# Shaping a minibinder for a bacterial response regulator

Our target is a bacterial response regulator receiver protein, and the sequence we use may be just one domain of it.

Here is the target: MGGVNFPVALKKSVFRNRKKKIHMRIMLVEDNDIFRETFKEELLGRLPSMIVKEAANGEEVIQKLNGFAPQIIFMDLNLPGENGFQLTQKIKAQFPNVRIALLTSFDFPECRQAAVQYGAERYFVKDSFSWDEIEEFIKGHSA

And here is our starting minibinder, 78 residues long: MSESERKILKMREKIAELVAKGEHPDSPKVQEALEAIKEEMRSGKDLSVTGAANLAVAFMKVLSEEDIEEVLAIKRAN

Modelled complex:
């Protein structure tokens, strides 16, 4: 009884078009429980193959980075302790391949400009982003 | 950190203390402190874009979006 068959019995639906099946590890960094839970639910509803881990502050992010190894981080700017700019810079210095998008309440030109300098790839505003833009960001990295 | 950024962060601490003591954000005491920040923003020759952005995030903890916009608009006018 040593072996387990790795392929489960193939179903008729396996014969598909050329879609890539990507199981992305996403970290969502947000201290507001309601927004964080709502965003996670909508994301998984649209992209059910994603694996989402949550963090409410910079300490949790740092504690979870190595074990979870996220490919994408959605980062709020307004966090207790270190802000999202500082965390972005720290993470990119140690994990340069992690893609970071800011997801934040306020849209100030100064913050958009700083996001580039700290290493964020995108800047999404909570009250105005489209889910098409979020999905495009997630799917747009090299597969 | 620039000298202007340090001064402004200290002024923000004053606002945080006032609000913690129960002062309404629209009170004359809080508005006077906000005007002091605006005055430092007008004179802040060494304040970088990233410095202004970090101040904006720090302000998010104590000021309304409208007040933050007013403070940042002073720098943009230069």
């Amino acid at each position: 009884m040593g072996g387990v068959n790795f392929p489960v019995a193939l179903k008729k639906s396996v014969f598909r078009n050329r879609k890539k099946k990507i199981h992305m590890r996403i970290m969502l960094v947000e201290d507001n429980d309601i927004f964080r839970e709502t965003f996670k639910e909508e994301l998984l509803g649209r992209l059910p193959s994603m694996i989402v881990k949550e963090a409410a502050n910079g300490e949790e992010v740092i504690q979870k980075l190595n074990g979870f190894a996220p490919q994408i981080i959605f980062m709020d700017l307004n966090l207790p302790g270190e802000n999202g700019f500082q965390l972005t810079q720290k993470i990119k210095a140690q994990f340069p391949n992690v893609r970071i998008a800011l997801l934040t309440s306020f849209d100030f030109p100064e913050c958009r400009q700083a996001a580039v300098q700290y290493g964020a790839e995108r800047y999404f505003v909570k009250d105005s982003f489209s889910w098409d833009e979020i999905e495009e960001f997630i799917k747009g990295h090299s597969a | 950190m620039s000298e202007s950024e340090r001064k402004i962060l200290k002024m923000r601490e004053k606002i945080a203390e006032l609000v913690a003591k129960g002062e309404h954000p629209d009170s004359p005491k809080v508005q006077e402190a906000l005007e002091a920040i605006k005055e430092e923003m007008r004179s802040g020759k060494d304040l970088s874009v990233t410095g202004a952005a970090n101040l904006a995030v720090a302000f998010m903890k104590v000021l309304s979006e409208e007040d933050i916009e007013e403070v940042l608009a002073i720098k943009r006018a230069n």

The site spans helices and loops, mixing the target's aromatic F85, F106, F108 and Y118 with polar neighbours such as N78, N83 and E110. The binder meets it with helices 3 and 4.

All the structures and changes in binding we discuss are computed, and none is measured. At each step, a script edits the best design so far, which we call the parent sequence. Edits carry forward only when the prediction improves.

## 1. N54W, M60L and L72H

We begin in helix 3, where N54 hydrogen-bonds to target N83 and Y118, and M60 lies against target N78, F106 and F108. In helix 4, L72 meets target F108 and E110. Together, these edits are predicted to be strongly affinity-reducing. No reliable binding pose emerges. Replacing a small amide with tryptophan could cost both bonds, but we cannot single it out.

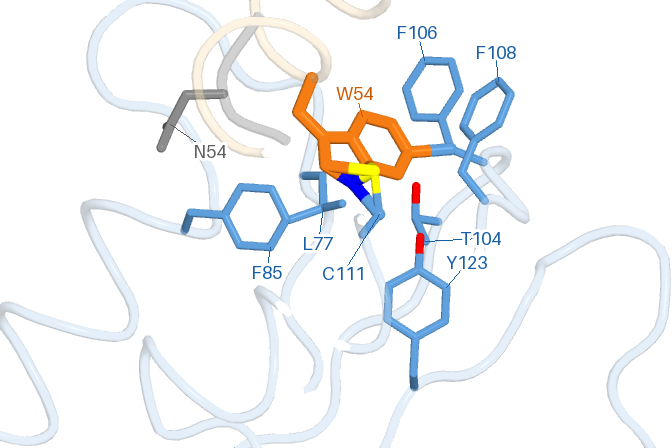
N54W, with the old side chain gray, the new one orange, and target residues including L77, F85 and F106 blue. Throughout, dashed lines are the polar contacts of just the one model drawn; the text goes by what most predictions agree on, which may be fewer bonds.

## 2. A53F, A56S and R76E

On helix 3, A53 nestles against target F85, E110 and C111, while A56 grazes target F108 and C111. Helix 4's R76 touches target P109 and forms a salt bridge with target E110. The modelled interface is likely far worse than the parent sequence's, and its geometry is uncertain. Crowding by phenylalanine and repulsion between glutamates are both plausible.

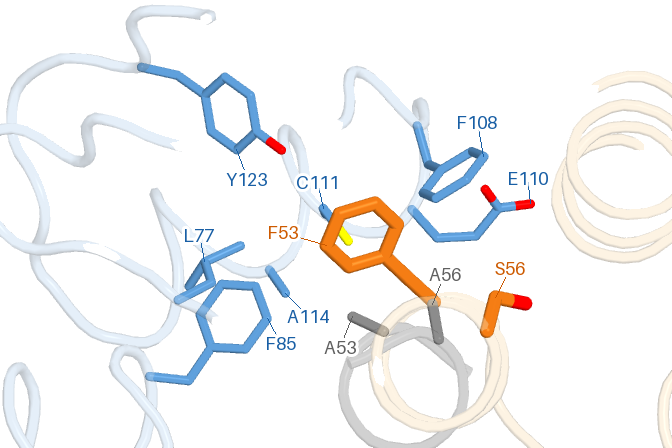
A53F and A56S laid onto the parent's pose, near target F85, F108, E110 and C111.

## 3. A53G, E69A and R76F

Now A53 gives up the methyl group facing target F85, E110 and C111. We also replace E69, which skims target F108 from helix 4, and R76, the charged partner of target E110. For binding, the combination is predicted to be harmful.

G53 makes only faint contact, and F76 rests against target E110 without a salt bridge. Binder V49 and T50 gain contacts, but N54 loses its bond to target Y118 and L72 leaves target F108. Lost packing and lost charge pairing may both contribute.

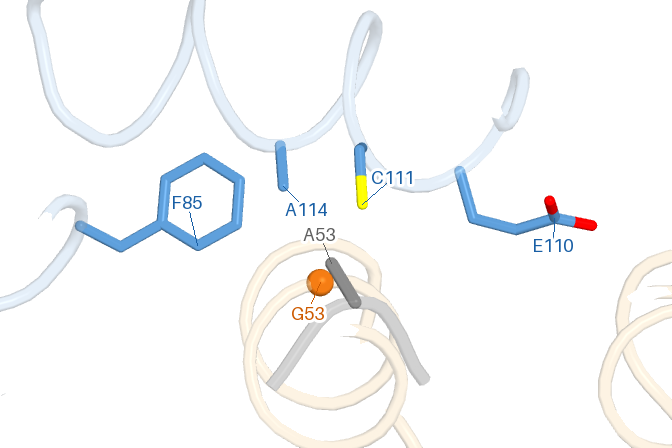
A53G beside target F85, E110, C111 and A114.

## 4. E65K

Here we reverse the charge of E65, which lies against target F106 and F108 from helix 4. The prediction marks this edit as affinity-enhancing, and it enters the parent sequence.

Of those rings, K65 keeps only F108. But notice binder K61, on helix 3: it gains a hydrogen bond to the backbone of target L79. The benefit may be indirect, with removal of a nearby negative charge freeing K61 to reach the target.

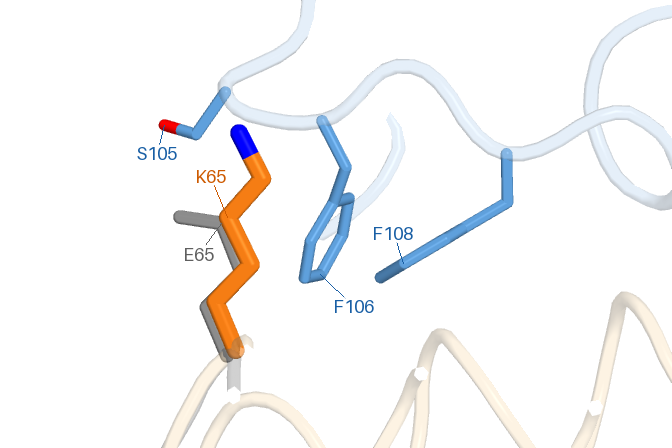
E65K beside target S105, F106 and F108.

## 5. T50F, A53Y and V57Y

These edits put aromatic rings along helix 3. T50 touches target A114, Q117 and Y118; A53 faces target F85, E110 and C111; V57 meets target L77, N83 and F85. We expect a far poorer interface than the parent sequence offers. The binder cannot be placed with confidence, perhaps because this closely fitting face has no room for so much bulk.

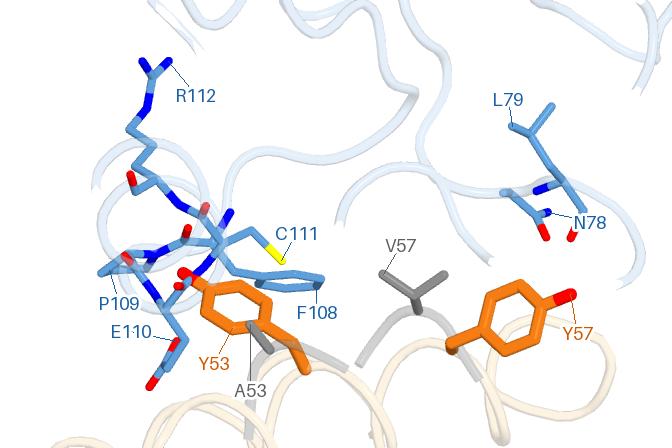
V57Y and A53Y laid onto the parent's pose, near target N78, L79, F108 and C111.

## 6. K65I

Back in helix 4, isoleucine replaces the lysine resting on target F108. This edit is predicted to be very harmful to binding.

I65 hardly reaches that ring, and K61 loses its bond to target L79, although V49 picks up target E110. So an aromatic neighbour does not automatically call for a hydrophobic residue. Lysine's reach and charge probably matter here.

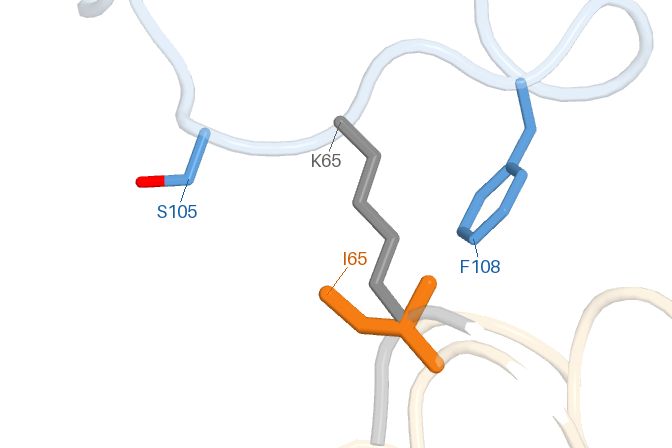
K65I beside target S105 and F108.

## 7. P25K, V49T and K65E

P25 sits in a binder loop without steady target contact, V49 touches target Q113 from helix 3, and K65 rests on target F108. The set is computed to be affinity-reducing.

T49 adds target E110, and E65 regains target F106. Binder A56 and I68 also gain packing, while R76 leaves target P109. K61 trades its bond to target L79 for a salt bridge with target D31. That fits the idea that position 65 steers K61, though the other edits may contribute.

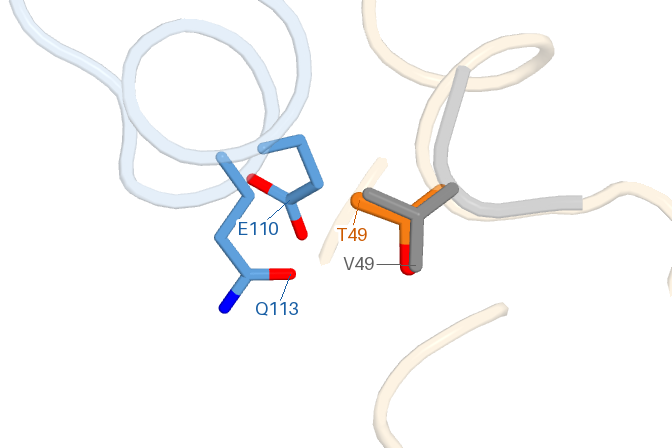
V49T beside target E110 and Q113.

## 8. D67E

D67, on helix 4, has no lasting contact with the target, and glutamate lengthens it by one carbon. The predicted interface is likely about as good as that of the parent sequence, which we keep. E67 finds no partner either, and the unchanged charge may explain why so little happens.

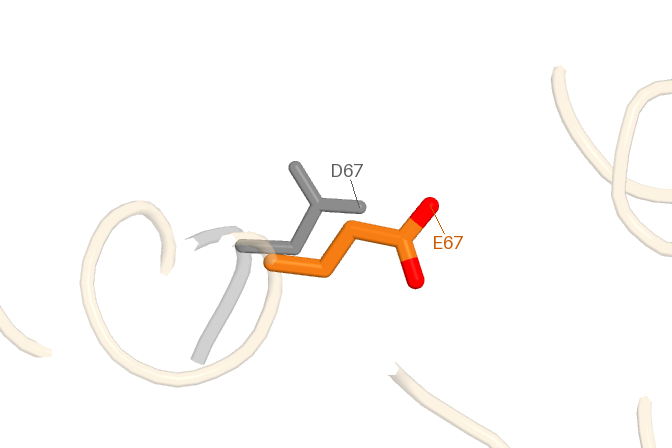
D67E, with no target residue close enough to draw.

## 9. V57A, I68V and L72A

What happens if we trim hydrophobic side chains? V57 sits against target L77, N83 and F85, while I68 and L72 flank target F108 from helix 4, with L72 also reaching target E110. The trimming is predicted to harm binding severely. We get no dependable pose, possibly because the shorter side chains leave gaps across both helices.

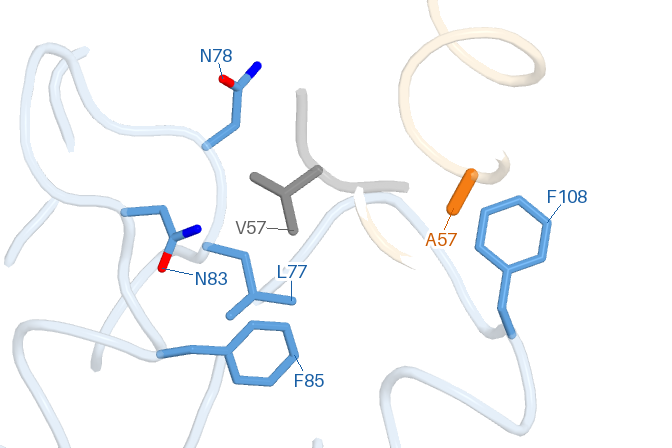
V57A laid onto the parent's pose, near target L77, N83 and F85.

## 10. A52T, K61M and L72F

A52, in helix 3, touches target E110. K61 lies against target N78 and bonds to the target's L79 backbone, and L72 meets target F108 and E110. These edits come out as strongly affinity-reducing in the prediction.

T52 and F72 both touch target E110, but F72 misses target F108. M61 cannot donate lysine's hydrogen bond and only brushes target N78. V49 gains contacts while T50 and A53 lose some, suggesting that helix 3 sits less snugly.

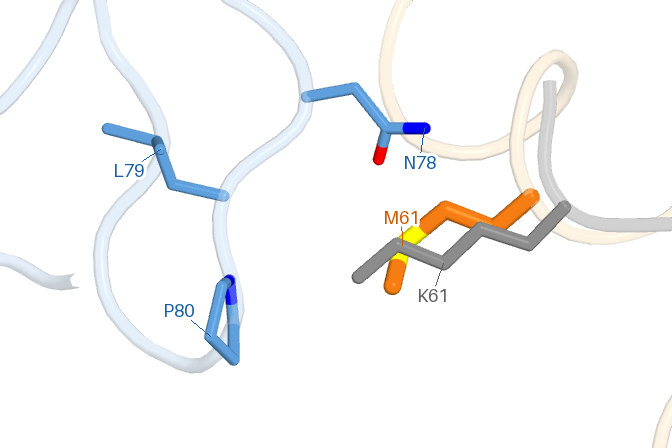
K61M beside target N78, L79 and P80.

## 11. E69I

In the current parent sequence, E69 leans on target F108. With isoleucine there, the computed interface is likely worse. Yet I69 leans on the same ring, so the contacts do not explain the result.

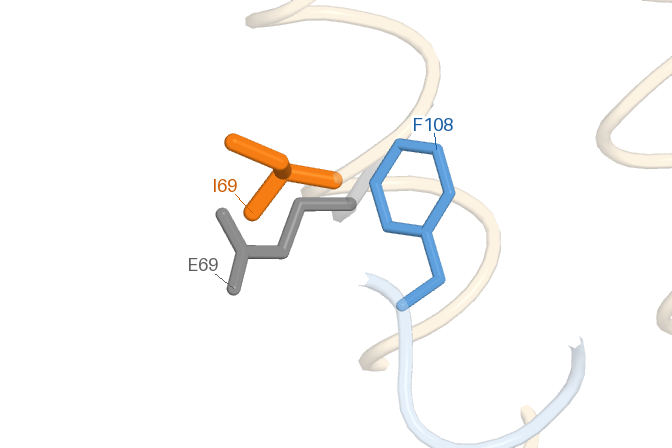
E69I beside target F108.

## 12. A53Q, M60F and E69A

We lengthen A53, which faces target F85, E110 and C111, put a ring at M60, beside target N78 and F106, and shorten E69, beside target F108. For binding, this is expected to be very harmful. There is no trustworthy pose to inspect. Glutamine may overfill the space at position 53, but its effect is not isolated.

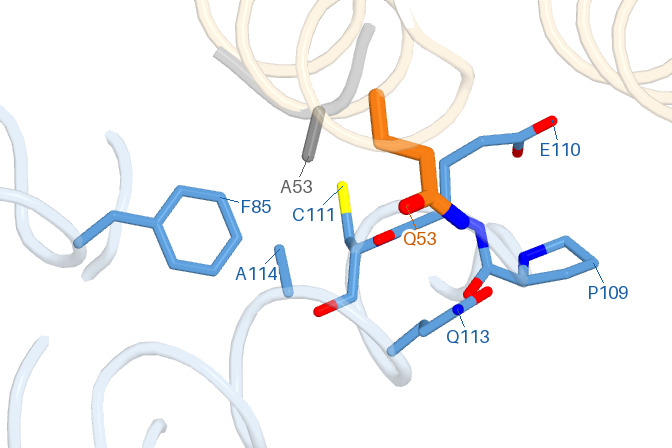
A53Q laid onto the parent's pose, near target F85, E110, C111 and A114.

## 13. V57A, K61A and L72E

V57 covers target L77, N83 and F85, K61 engages target N78 and L79, and L72 contacts target F108 and E110. The prediction is sharply affinity-reducing, with no convincing placement of the binder. We can suspect several costs: less hydrophobic packing, a missing hydrogen bond, and a negative charge next to target E110.

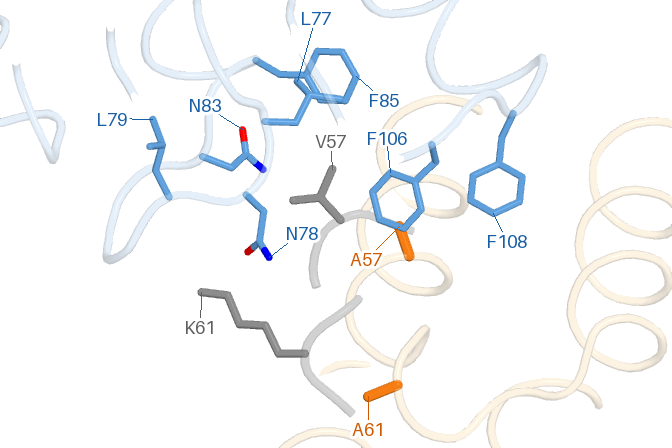
V57A and K61A laid onto the parent's pose, near target L77, N78, L79 and F85.

## 14. A56K, E69M and R76I

A56 lies just within reach of target F108 and C111. E69 touches that same ring, and R76 meets target P109 while pairing with target E110. The modelled interface likely falls far below the parent sequence's, and the pose is unresolved. Lysine may be too long for position 56, and isoleucine cannot supply a salt bridge.

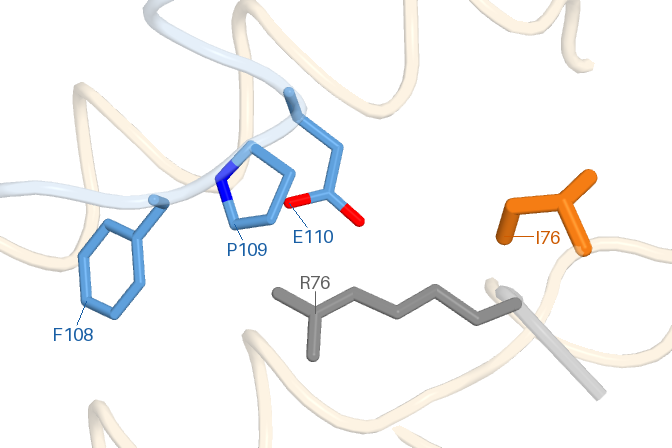
R76I laid onto the parent's pose, near target F108, P109 and E110.

## 15. N54V, V57M and L72V

N54 bonds to target N83 and Y118, V57 fits against target L77, N83 and F85, and L72 meets target F108 and E110. Replacing them is predicted to do great harm to binding.

The binder shifts. V54 touches target N83 and F85 without those hydrogen bonds, M57 moves to target F106 and F108, and V72 keeps only target F108. T50 leaves target A114 and Q117 and bonds to the target's E110 backbone. The original side chains may together hold helix 3 in register.

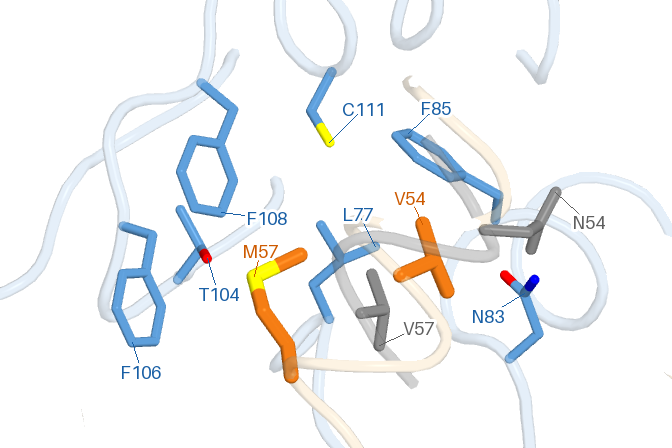
V57M and N54V among target L77, N83, F85, F106 and F108.

## 16. R12I, K29E and K75Y

R12 is on helix 1, K29 on helix 2 and K75 on helix 4, and none holds a steady contact with the target. The set is predicted to be affinity-enhancing, so all three edits join the parent sequence.

Y75 now lies against target E110, as does V49, while I12 and E29 stay out of contact. Tyrosine's broad ring may extend the interface, but we cannot separate that from effects of the other edits on the binder's fold or charge.

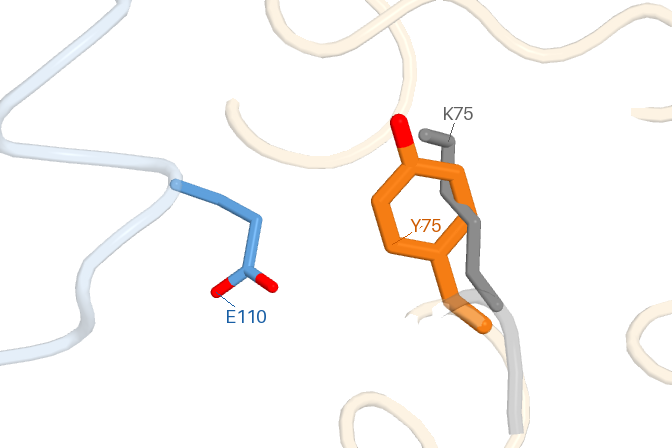
K75Y beside target E110.

## 17. K65Y, I68G and E69A

All three positions are on helix 4. In this parent sequence, K65 touches target F106, while I68 and E69 touch target F108. The predicted interface is likely worse than the parent's.

Y65 reaches both rings and A69 retains its contact, but G68 has no steady partner. K61 exchanges a hydrogen bond to target N78 for one to the target's G81 backbone. Glycine may both leave a gap and loosen the helix.

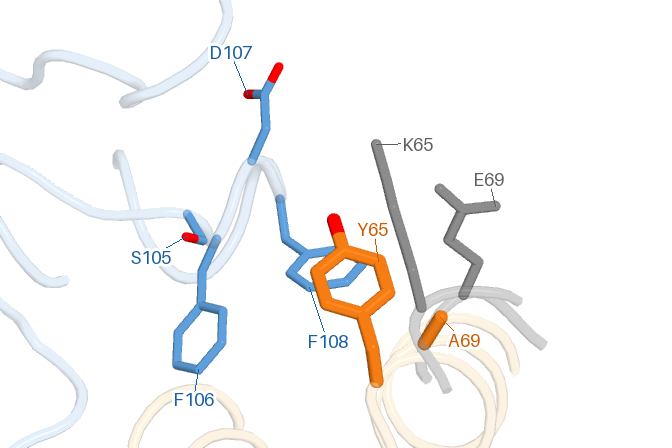
K65Y and E69A beside target S105, F106, D107 and F108.

## 18. P25K, S43A and T50A

Neither loop residue P25 nor helix 2's S43 consistently touches the target, whereas T50 spans target A114, Q117 and Y118. For binding, the combination is computed to be harmful.

K25 and A43 remain off the interface, and A50 keeps only target Y118. K61's bond to target N78 becomes simple packing, R76 leaves target P109, and K65 gains target F108. Reduced coverage at position 50 is one possible cause.

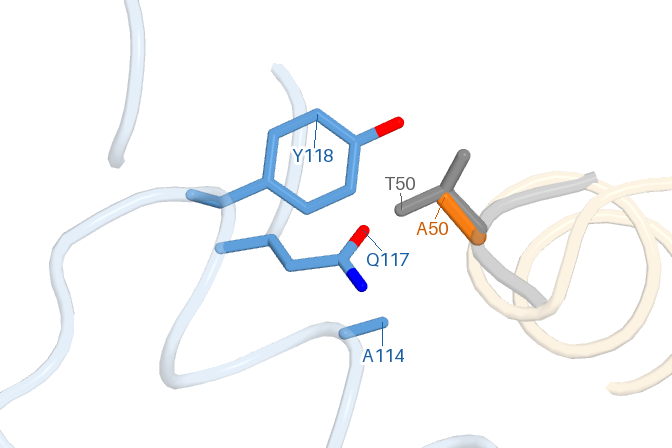
T50A beside target A114, Q117 and Y118.

## 19. P25K

Now we take P25K alone, replacing a loop proline that has no steady target partner. It is predicted to be affinity-reducing.

K25 has no partner either, so contacts offer no explanation. Proline may help hold the loop's shape. This also means that P25K could account for some of the losses in steps 7 and 18.

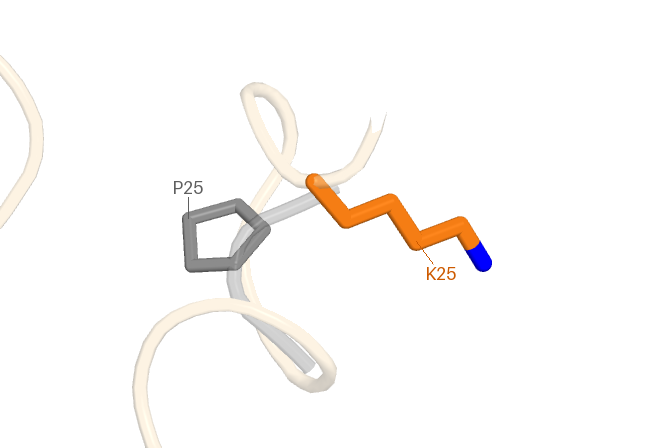
P25K, with the old binder laid onto the new pose and no target residue close enough to draw.

## What this target wants from a binder

Our best design carries R12I, K29E, E65K and K75Y. It is predicted to bind far better than the start, with a confidently modelled interface.

Here is its sequence: MSESERKILKMIEKIAELVAKGEHPDSPEVQEALEAIKEEMRSGKDLSVTGAANLAVAFMKVLSKEDIEEVLAIYRAN

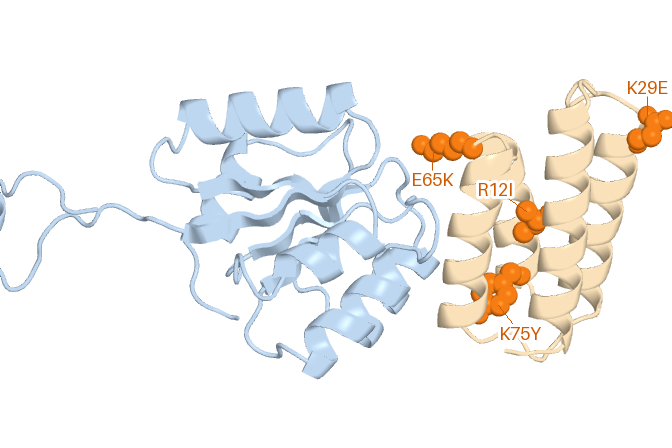
The final complex, with the target pale blue, the binder pale orange, and side chains that differ from the start as orange spheres.

On helix 3, the predictions favor a compact face: small A53 against target F85 and C111, hydrophobic V57 against target L77 and F85, and M60 reaching target F106 and F108. Around that face, T50 covers target A114, Q117 and Y118, the N54 amide bonds to target N83 and Y118, and K61 donates hydrogen bonds to target N78 and the L79 backbone.

On helix 4, they favor lysine at 65 over glutamate or isoleucine, and glutamate at 69 over isoleucine. Aliphatic I68 and L72 cover target F108, while aromatic Y75 and positively charged R76 meet target E110.

The predictions argue against crowding helix 3, trimming the hydrophobic contacts, giving up the hydrogen bonds or salt bridge, and swapping the loop's P25 for lysine. We can be firmest about positions 25, 65 and 69, where edits stand alone. The other preferences are inferred from contacts and from edits made together.